# Nanobody design against a Lactobacillus LysR family regulator

The target is a LysR family transcriptional regulator from Lactobacillus, and the sequence used may cover only one domain.

Target sequence: MDLKPKRMITMEINKLKTFVELASTLSFSETAANLFINQSSVSKQIKSLERELNCELFIRSNRQVRMTEYAKILFPAAQKIIKLNDQALSDLRNCIQDRYDKIIIGVLPIFWNYSFFDQISSFKR

The site is mostly helical, with a little loop and strand. The binder is a nanobody that reaches it with its three binding loops, CDR1, CDR2 and CDR3.

Starting nanobody: QVQLQESGGGLVQAGGSLRLSCAASGGTDSLFAMGWFRQAPGKEREFVAASSWVTGSTYYADSVRGRFTISRDNAKNTVYLEMNSLKPEDTAVYYCAAIAYSGGGIRDPEQYDFWGQGTQVTVSS

This is the structural model for those sequences.
């Protein structure tokens, strides 16, 4: 029995994204493939999130994965958190890009990026 | 209420291509996913493809993987289905559908909150 004071609960964005993807596929292997990570990493992220929330989010039974009632409560909130996070980053990126467009002197990043992109493409072969 | 408007169905020769569109309007901020189901005469409605607005993942039925491509335009709240290498077996009414409130099981039609009226796709030999 753990008698320590309750720690502050945090939910990392990457774990929420893994949670939402697993809720969509109901498959650890498909989730891993879609996120470009291995299946043990998906399992560890989900277990970490469950530990932080002190509840189970998924049940494995007879080669099936299904959401618990706790996961059904979390899912719409997780969706909104992820969308808001992505929107905030997009807004910042757009503001930064506008500043770079106004500051560019003599060297056009677009031309440099095309040249660099051509070198990367040749190397990848 | 979210409203879904489909377009792009029609008659096409086997081996041909067709592009379906589905535009969402009305209360679309909470959309999690949009996708396509199809129903041939005398058969159950089956999952075809879906795209998540939250994770960016795309999902395909095995029968269409590699031939169909789903894509989206976030600014227009529109999803597209590019259908290539069409076969007579692809003949069906294609329904656009969206998830806003429910979670889990992107392939489960019961999780979809909104449905379009359907568009006929007919593939002749």
């Amino acid at each position: 029995m753990d008698l320590k004071p309750k720690r502050m609960i945090t939910m990392e964005i990457n774990k929420l994204k893994t949670f939402v993807e697993l809720a969509s596929t109901l498959s650890f292997s498909e989730t891993a493939a879609n996120l470009f990570i291995n299946q043990s990493s998906v399992s560890k992220q989900i277990k970490s999130l469950e530990r932080e929330l002190n509840c189970e989010l998924f049940i494995r039974s007879n080669r099936q994965v299904r959401m618990t009632e706790y996961a059904k409560i979390l899912f719409p909130a997780a969706q909104k958190i992820i969308k808001l996070n992505d929107q905030a980053l997009s807004d910042l990126r757009n503001c930064i890009q506008d500043r770079y467009d106004k500051i560019i002197i003599g060297v056009l990043p677009i031309f440099w990026n095309y040249s660099f992109f051509d070198q990367i493409s040749s190397f990848k072969r | 209420q979210v409203q879904l408007q489909e377009s792009g169905g029609g008659l096409v020769q086997a081996g041909g291509s067709l592009r379906l569109s589905c535009a969402a309007s009305g209360g679309t901020d909470s959309l999690f996913a949009m996708g396509w189901f199809r129903q041939a005469p005398g058969k159950e409605r089956e999952f075809v493809a879906a795209s998540s607005w939250v994770t960016g993942s795309t999902y395909y039925a095995d029968s269409v993987r590699g031939r169909f491509t789903i894509s989206r335009d976030n600014a227009k709240n529109t999803v597209y289905l590019e259908m290539n290498s069409l076969k007579p077996e692809d003949t069906a009414v294609y329904y656009c559908a969206a998830i806003a409130y429910s979670g889990g099981g992107i392939r489960d039609p019961e999780q979809y909150d909104f449905w379009g009226q359907g568009t006929q796709v007919t593939v002749s030999s």

Residues are numbered sequentially along each chain, without an antibody numbering scheme. All structures and binding changes here come from computer prediction, and none is measured. Each step makes its swaps together in the running best, initially the starting nanobody, and they carry forward only if they improve on it.

1. With glycine in place of Ser57 (CDR2) and phenylalanine in place of Gly103 (CDR3), the binder is predicted to fall far short of the running best. Ser57 hydrogen-bonds to target Glu21, which takes a hydroxyl that glycine lacks. Gly103 only grazes target Met67 and Phe75, where a ring may not fit. The variant has no reliable pose, so these explanations are inferences.

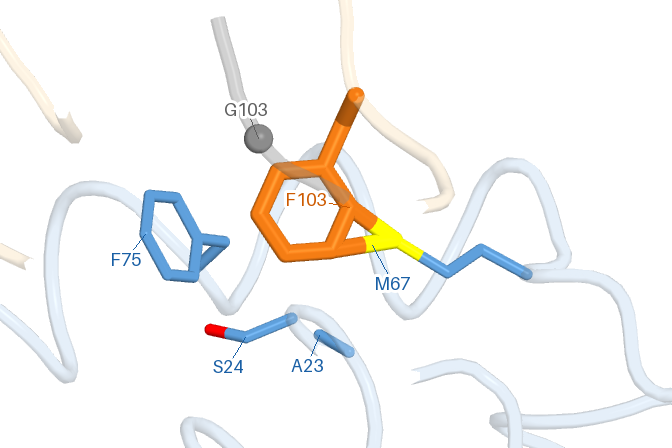
Phenylalanine in place of Gly103 near target Met67 and Phe75, with the old side chain gray, the new one orange and target residues blue. Throughout, dashed lines are the polar contacts of just the one model drawn; the text counts only contacts that most of the models share.

2. Flag on glutamate in place of Asp29 (CDR1) and lysine in place of Tyr59 (CDR2): a large predicted affinity loss. Asp29 hydrogen-bonds through its backbone to target Lys83. Tyr59 hydrogen-bonds to target Glu21 and rests against Glu21 and Thr25. Lysine complements the acid's charge but may be a poor substitute for that ring, though the variant's placement is too uncertain to tell.

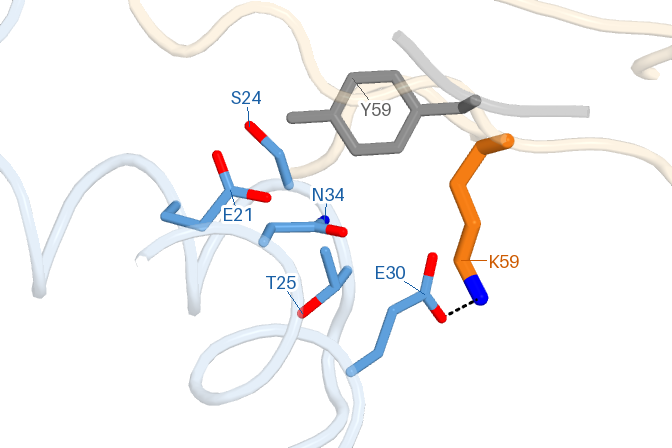
Lysine in place of Tyr59, with target Glu21, Thr25 and Glu30.

3. In silico, serine in place of Gly104 and glutamine in place of Arg107, both in CDR3, should lower affinity sharply. Gly104 only brushes target Ala23 and Met67, whereas Arg107 forms a salt bridge with target Glu30. Neutral glutamine cannot keep that charge pairing, a plausible reason why no dependable complex emerges.

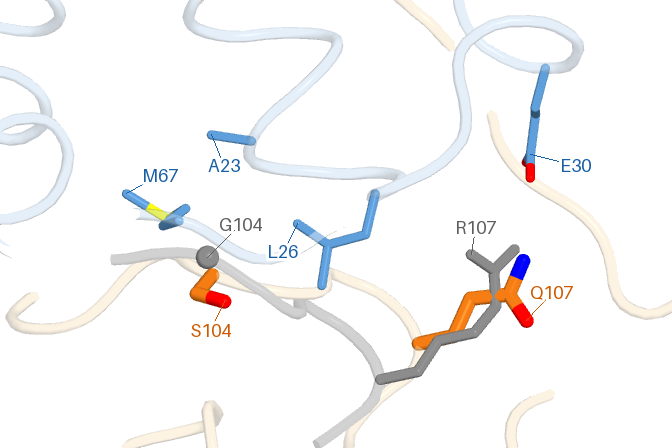
Serine in place of Gly104 and glutamine in place of Arg107, with target Ala23, Glu30 and Met67.

4. In the variant with valine in place of Phe32 (CDR1), asparagine in place of Gly105 (CDR3) and methionine in place of Arg107, the modelled hold on the target is much weaker. Phe32 lies against target Val20, Phe75 and Gln79, and Gly105 shares a backbone hydrogen bond with target Ala23. Methionine removes the charge facing target Glu30, but with three swaps and an unsettled pose, the cause stays open.

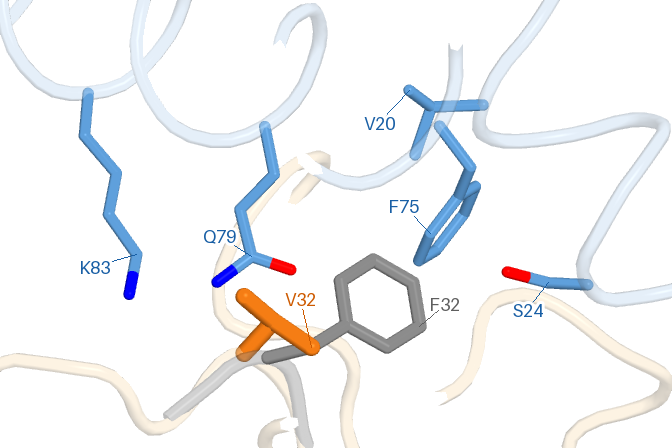
Valine in place of Phe32, laid onto the earlier design's pose, with target Val20, Phe75 and Gln79.

5. Once tyrosine in place of Asp29 and isoleucine in place of Ser102 (CDR3) are introduced, the predicted interaction weakens. Tyr29 keeps the backbone hydrogen bond to target Lys83, and Ile102 skims target Phe75 just as serine does. The contacts do not explain the drop, although losing an acid near a target lysine could contribute.

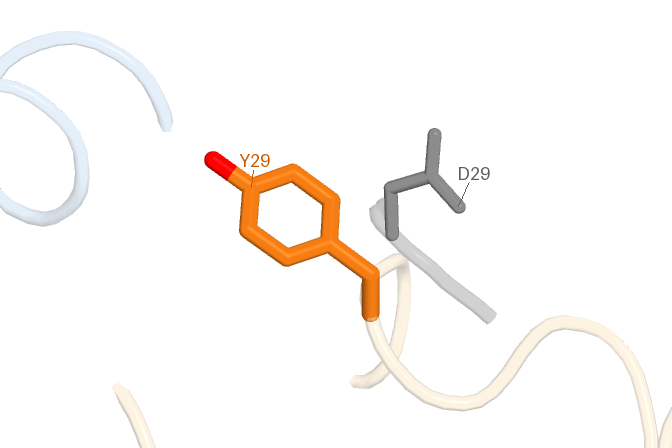
Tyrosine in place of Asp29, with no target residue close enough to draw.

6. Lysine in place of Asp29 and lysine in place of Trp53 (CDR2) yield a binder expected to grip less firmly than the running best. The backbone bond from position 29 to target Lys83 survives, and neither residue at 53 touches the target steadily. Binder Thr55, however, loses its packing against target Val20, so the tryptophan may help shape CDR2.

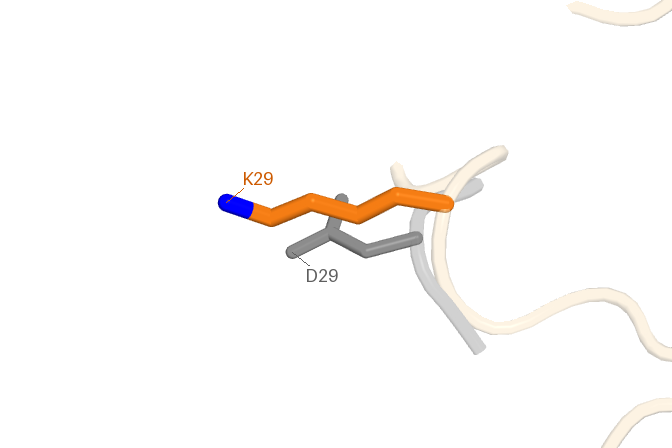
Lysine in place of Asp29, with no target residue near enough to appear.

7. With isoleucine in place of Leu31 (CDR1), glycine in place of Tyr101 (CDR3) and lysine in place of Gly105, the binder is predicted to outbind the running best. Ile31 retains the backbone hydrogen bond to target Lys83. Tyr101 has no steady contact, while Gly101 just reaches target Gln79. Lys105 trades glycine's backbone bond to target Ala23 for light contact along Ala23 to Leu26. Shedding an unengaged ring may let CDR3 settle better, but no swap is isolated. All three carry forward.

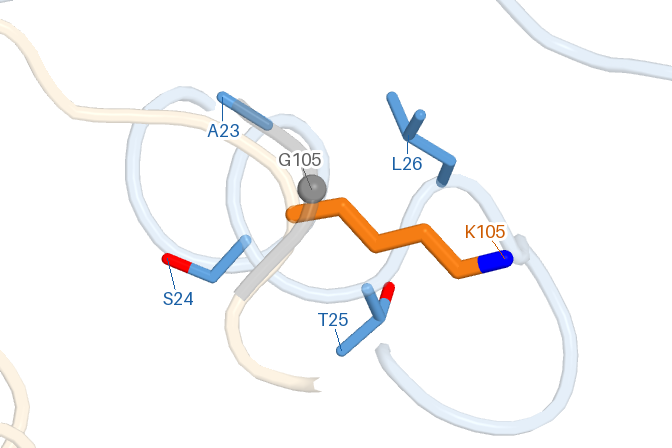
Lysine in place of Gly105, with target Ala23, Ser24, Thr25 and Leu26.

8. Flag on methionine in place of Ile106 (CDR3) and lysine in place of Arg107: a predicted affinity loss. Met106 preserves the backbone-to-backbone hydrogen bond with target Ser24, but Lys107 makes only marginal contact with target Glu30. Positive charge alone seems insufficient, and the salt bridge probably needs arginine's reach and broad guanidinium group.

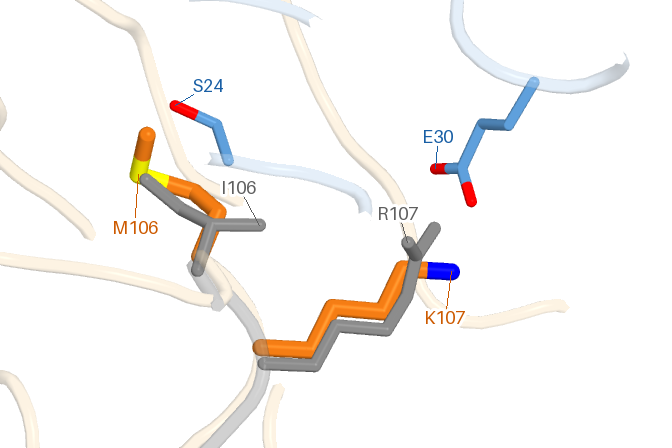
Methionine in place of Ile106 and lysine in place of Arg107, with target Ser24 and Glu30.

9. In silico, methionine in place of Phe32, glutamine in place of Gly103 and histidine in place of Ile106 should lower affinity. Packing at position 32 shifts from target Gln79 to Lys83, and Gln103 gains hydrogen bonds to target Ser24 and, through backbone, Gln79. However, His106 loses the backbone pairing with target Ser24, and binder Arg107 loses its salt bridge. The new bonds apparently do not make up for dislodging this stretch of CDR3.

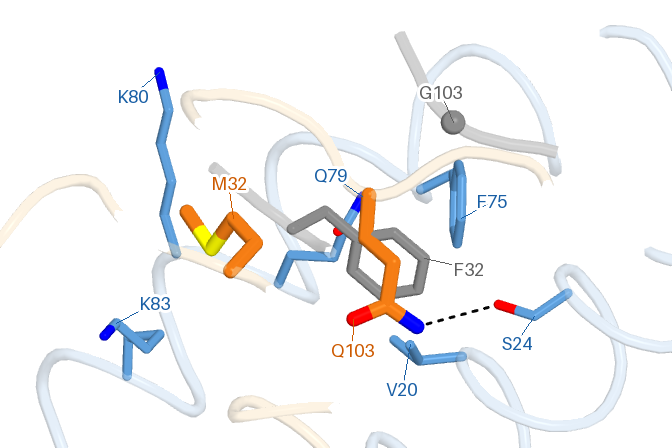
Methionine in place of Phe32 and glutamine in place of Gly103, with target Ser24, Gln79 and Lys83.

10. In the variant with tyrosine in place of Val54 (CDR2), tyrosine in place of Gly101 and lysine in place of Arg107, the computed hold is far weaker, and no trustworthy pose remains. Val54 nestles against target Gln79, Ile82 and Lys83, where tyrosine may be too large. The other swaps restore the ring at 101, near target Gln79, and repeat the lysine that misses its salt bridge in step 8.

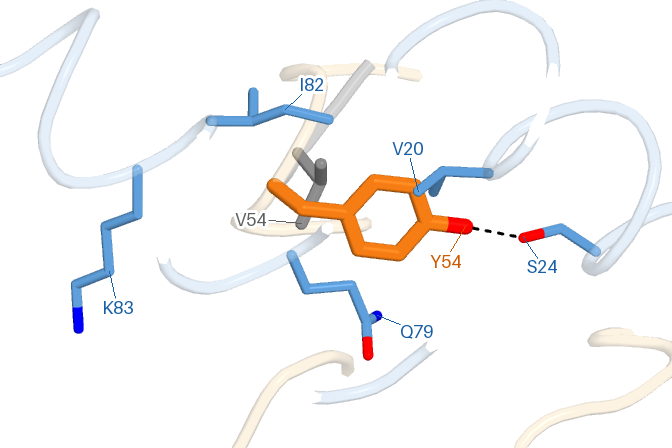
Tyrosine in place of Val54, with target Gln79, Ile82 and Lys83.

11. Once tyrosine in place of Ser57 and valine in place of Gly103 are introduced, the predicted interaction weakens greatly. Tyrosine keeps a hydroxyl, but probably carries it too far out to copy serine's bond to target Glu21. Valine adds branching where glycine grazes target Phase at Phe75. As in step 1, both positions change and the pose is unreliable, so their effects cannot be separated.

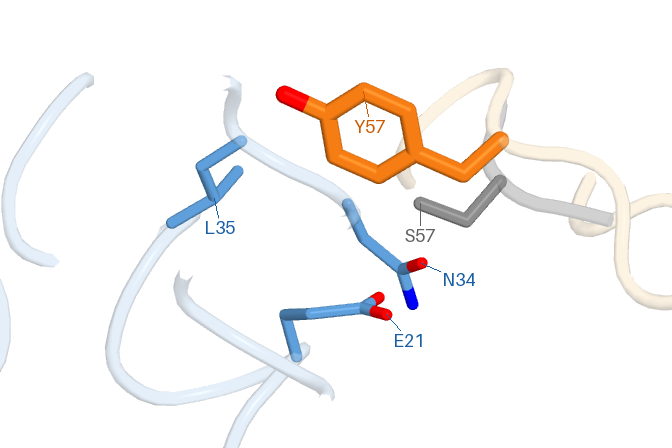
Tyrosine in place of Ser57, with target Glu21, Asn34 and Leu35.

12. Lysine in place of Asp29, methionine in place of Phe32 and tyrosine in place of Arg107 yield a binder expected to grip far less firmly. The swaps put a like charge near target Lys83, replace the ring lying on target Gln79 and remove the salt-bridge partner of target Glu30. No credible pose is available to show which matters most.

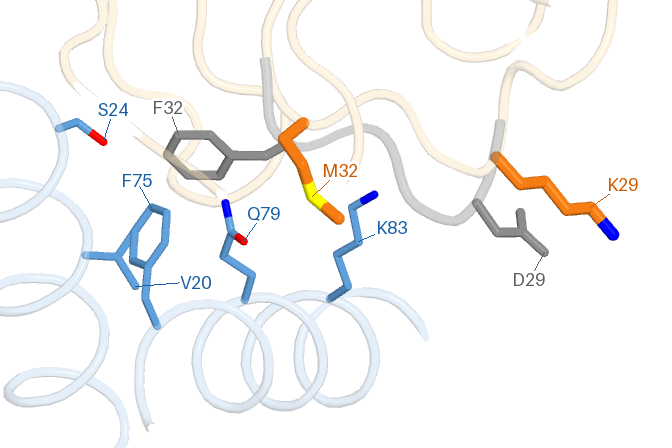
Methionine in place of Phe32 and lysine in place of Asp29, with target Phe75, Gln79 and Lys83.

13. With threonine in place of Ile31 and glycine in place of Ile106, the binder is predicted to underperform the running best by a wide margin. Both isoleucines hydrogen-bond through backbone, to target Lys83 and Ser24 respectively. The replacements could in principle do likewise, yet the variant finds no convincing placement. Glycine may leave CDR3 too flexible to hold its pairing.

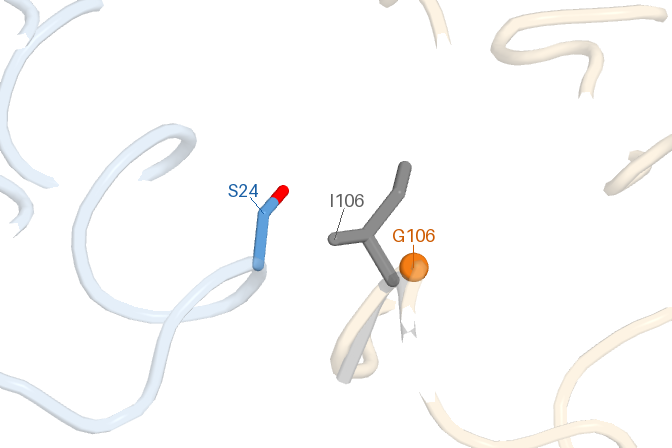
Glycine in place of Ile106, laid onto the earlier design's pose, with target Ser24.

14. Flag on asparagine in place of Ser52 (CDR2) and lysine in place of Ser102: a predicted affinity gain. Ser52 has no steady contact, whereas the longer Asn52 hydrogen-bonds to target Ser24. Lys102, like serine, only skims target Phe75. Elsewhere, binder Ile31 gains a backbone bond to target Gln79, Phe32 shifts from target Gln79 to Ser24, and Val54 leaves target Lys83. The asparagine's bond is a likely contributor, though it is not tested alone. Both swaps carry forward.

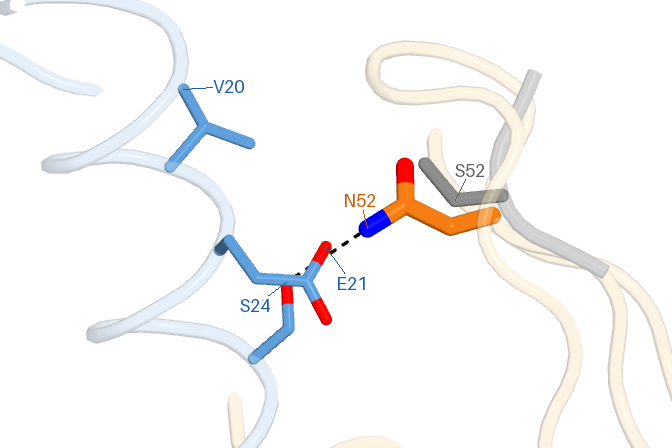
Asparagine in place of Ser52, with target Val20, Glu21 and Ser24.

15. In silico, leucine in place of Ile31 and tryptophan in place of Tyr59 should lower affinity steeply. Ile31 makes backbone bonds to target Gln79 and Lys83, and leucine is the starting residue there. Tryptophan lacks the hydroxyl that Tyr59 offers target Glu21, which makes it the likelier cause, although the pose is too doubtful to confirm this.

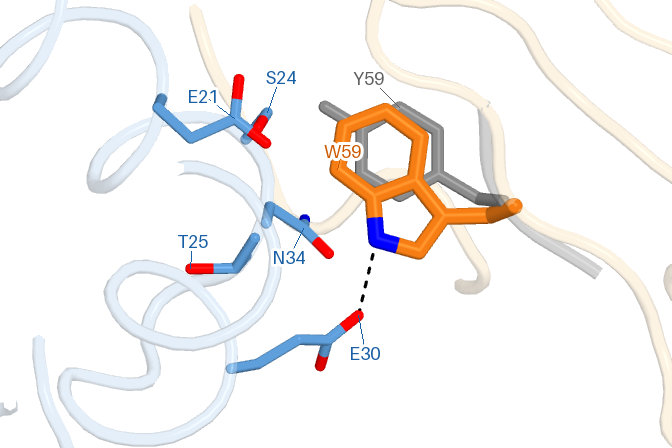
Tryptophan in place of Tyr59, with target Glu21, Ser24 and Thr25.

16. In the variant with serine in place of Phe32 and valine in place of Ile106, the modelled hold is stronger. Ser32 gives up the ring's contact with target Ser24 but still sits against Phe75. Val106, branched like isoleucine, keeps both the backbone pairing and the packing with target Ser24. Smaller side chains may ease crowding there, though valine at 32 belongs to a losing variant in step 4, and the contacts show no clear source of the gain. Both swaps carry forward.

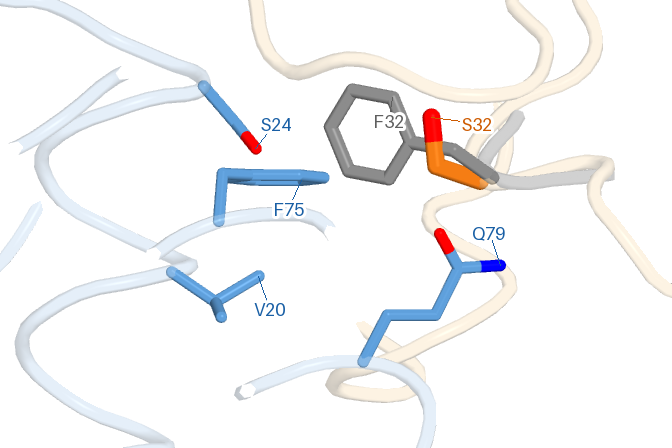
Serine in place of Phe32, with target Val20, Ser24, Phe75 and Gln79.

17. Once arginine in place of Ser57 and threonine in place of Lys105 are introduced, the predicted interaction weakens drastically, leaving no secure pose. Arginine could pair with target Glu21 but may not fit where serine makes its short hydrogen bond. Lys105 by now lies against target Leu26, and threonine offers much less carbon chain for that contact.

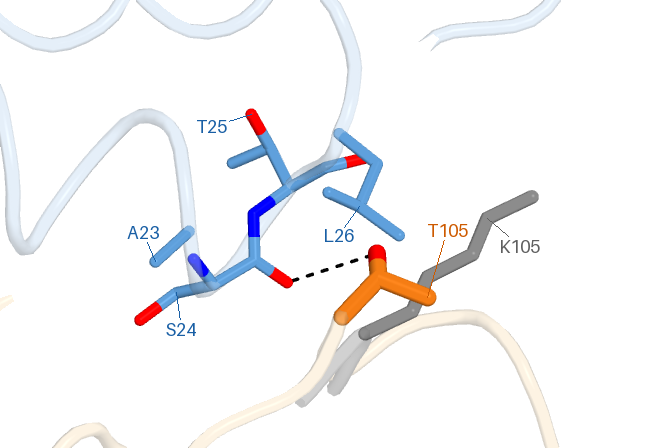
Threonine in place of Lys105, with target Ala23, Ser24, Thr25 and Leu26.

18. Phenylalanine in place of Gly101 and threonine in place of Lys105 yield a binder expected to grip far less firmly. Phe101 only brushes target Pro76, as glycine does, and Thr105 still contacts target Leu26. Binder Tyr59 gains packing against target Thr25, while Val106 loses its packing against target Ser24. This hints at a shifted CDR3 but does not account for so large a drop.

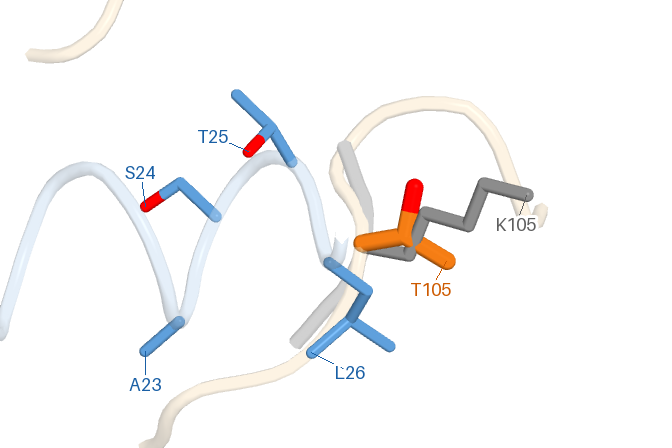
Threonine in place of Lys105, beside target Ala23 to Leu26.

The overall best is the design from step 16, which has a confidently modelled interface and is predicted to bind far better than the start. Its new residues are Ile31, Ser32, Asn52, Gly101, Lys102, Lys105 and Val106.

Final nanobody: QVQLQESGGGLVQAGGSLRLSCAASGGTDSISAMGWFRQAPGKEREFVAASNWVTGSTYYADSVRGRFTISRDNAKNTVYLEMNSLKPEDTAVYYCAAIAGKGGKVRDPEQYDFWGQGTQVTVSS

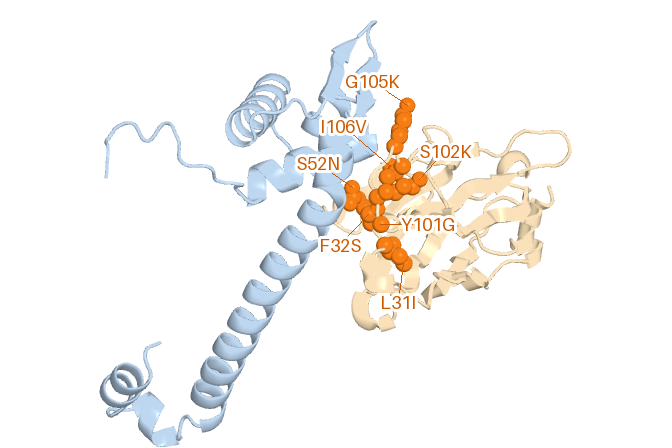
The whole final complex, with the target pale blue, the binder pale orange and side chains that differ from the start as orange spheres.

The predictions favor a binder that surrounds target Glu21 with hydroxyls from Thr55, Ser57 and Tyr59 and bridges to target Glu30 with Arg107. At target Ser24, they favor an amide at binder position 52 and a branched aliphatic residue at 106 that holds the backbone pairing. Compact Val54 covers target Val20, Gln79 and Ile82, and the long Lys105 lies against target Leu26. In CDR1, Asp29 ends up salt-bridged to target Lys83, Ser30 and Ile31 make backbone bonds to target Gln79, and small Ser32 meets target Phe75.

The predictions disfavor replacing Asp29, Ser57, Tyr59 or Arg107, even with related side chains. They also weigh against adding bulk at 54 or 103, a ring at 101, threonine at 105 and glycine at 106. Because every swap is tested alongside others, these preferences are inferred from combinations, and the best supported is to keep arginine facing target Glu30.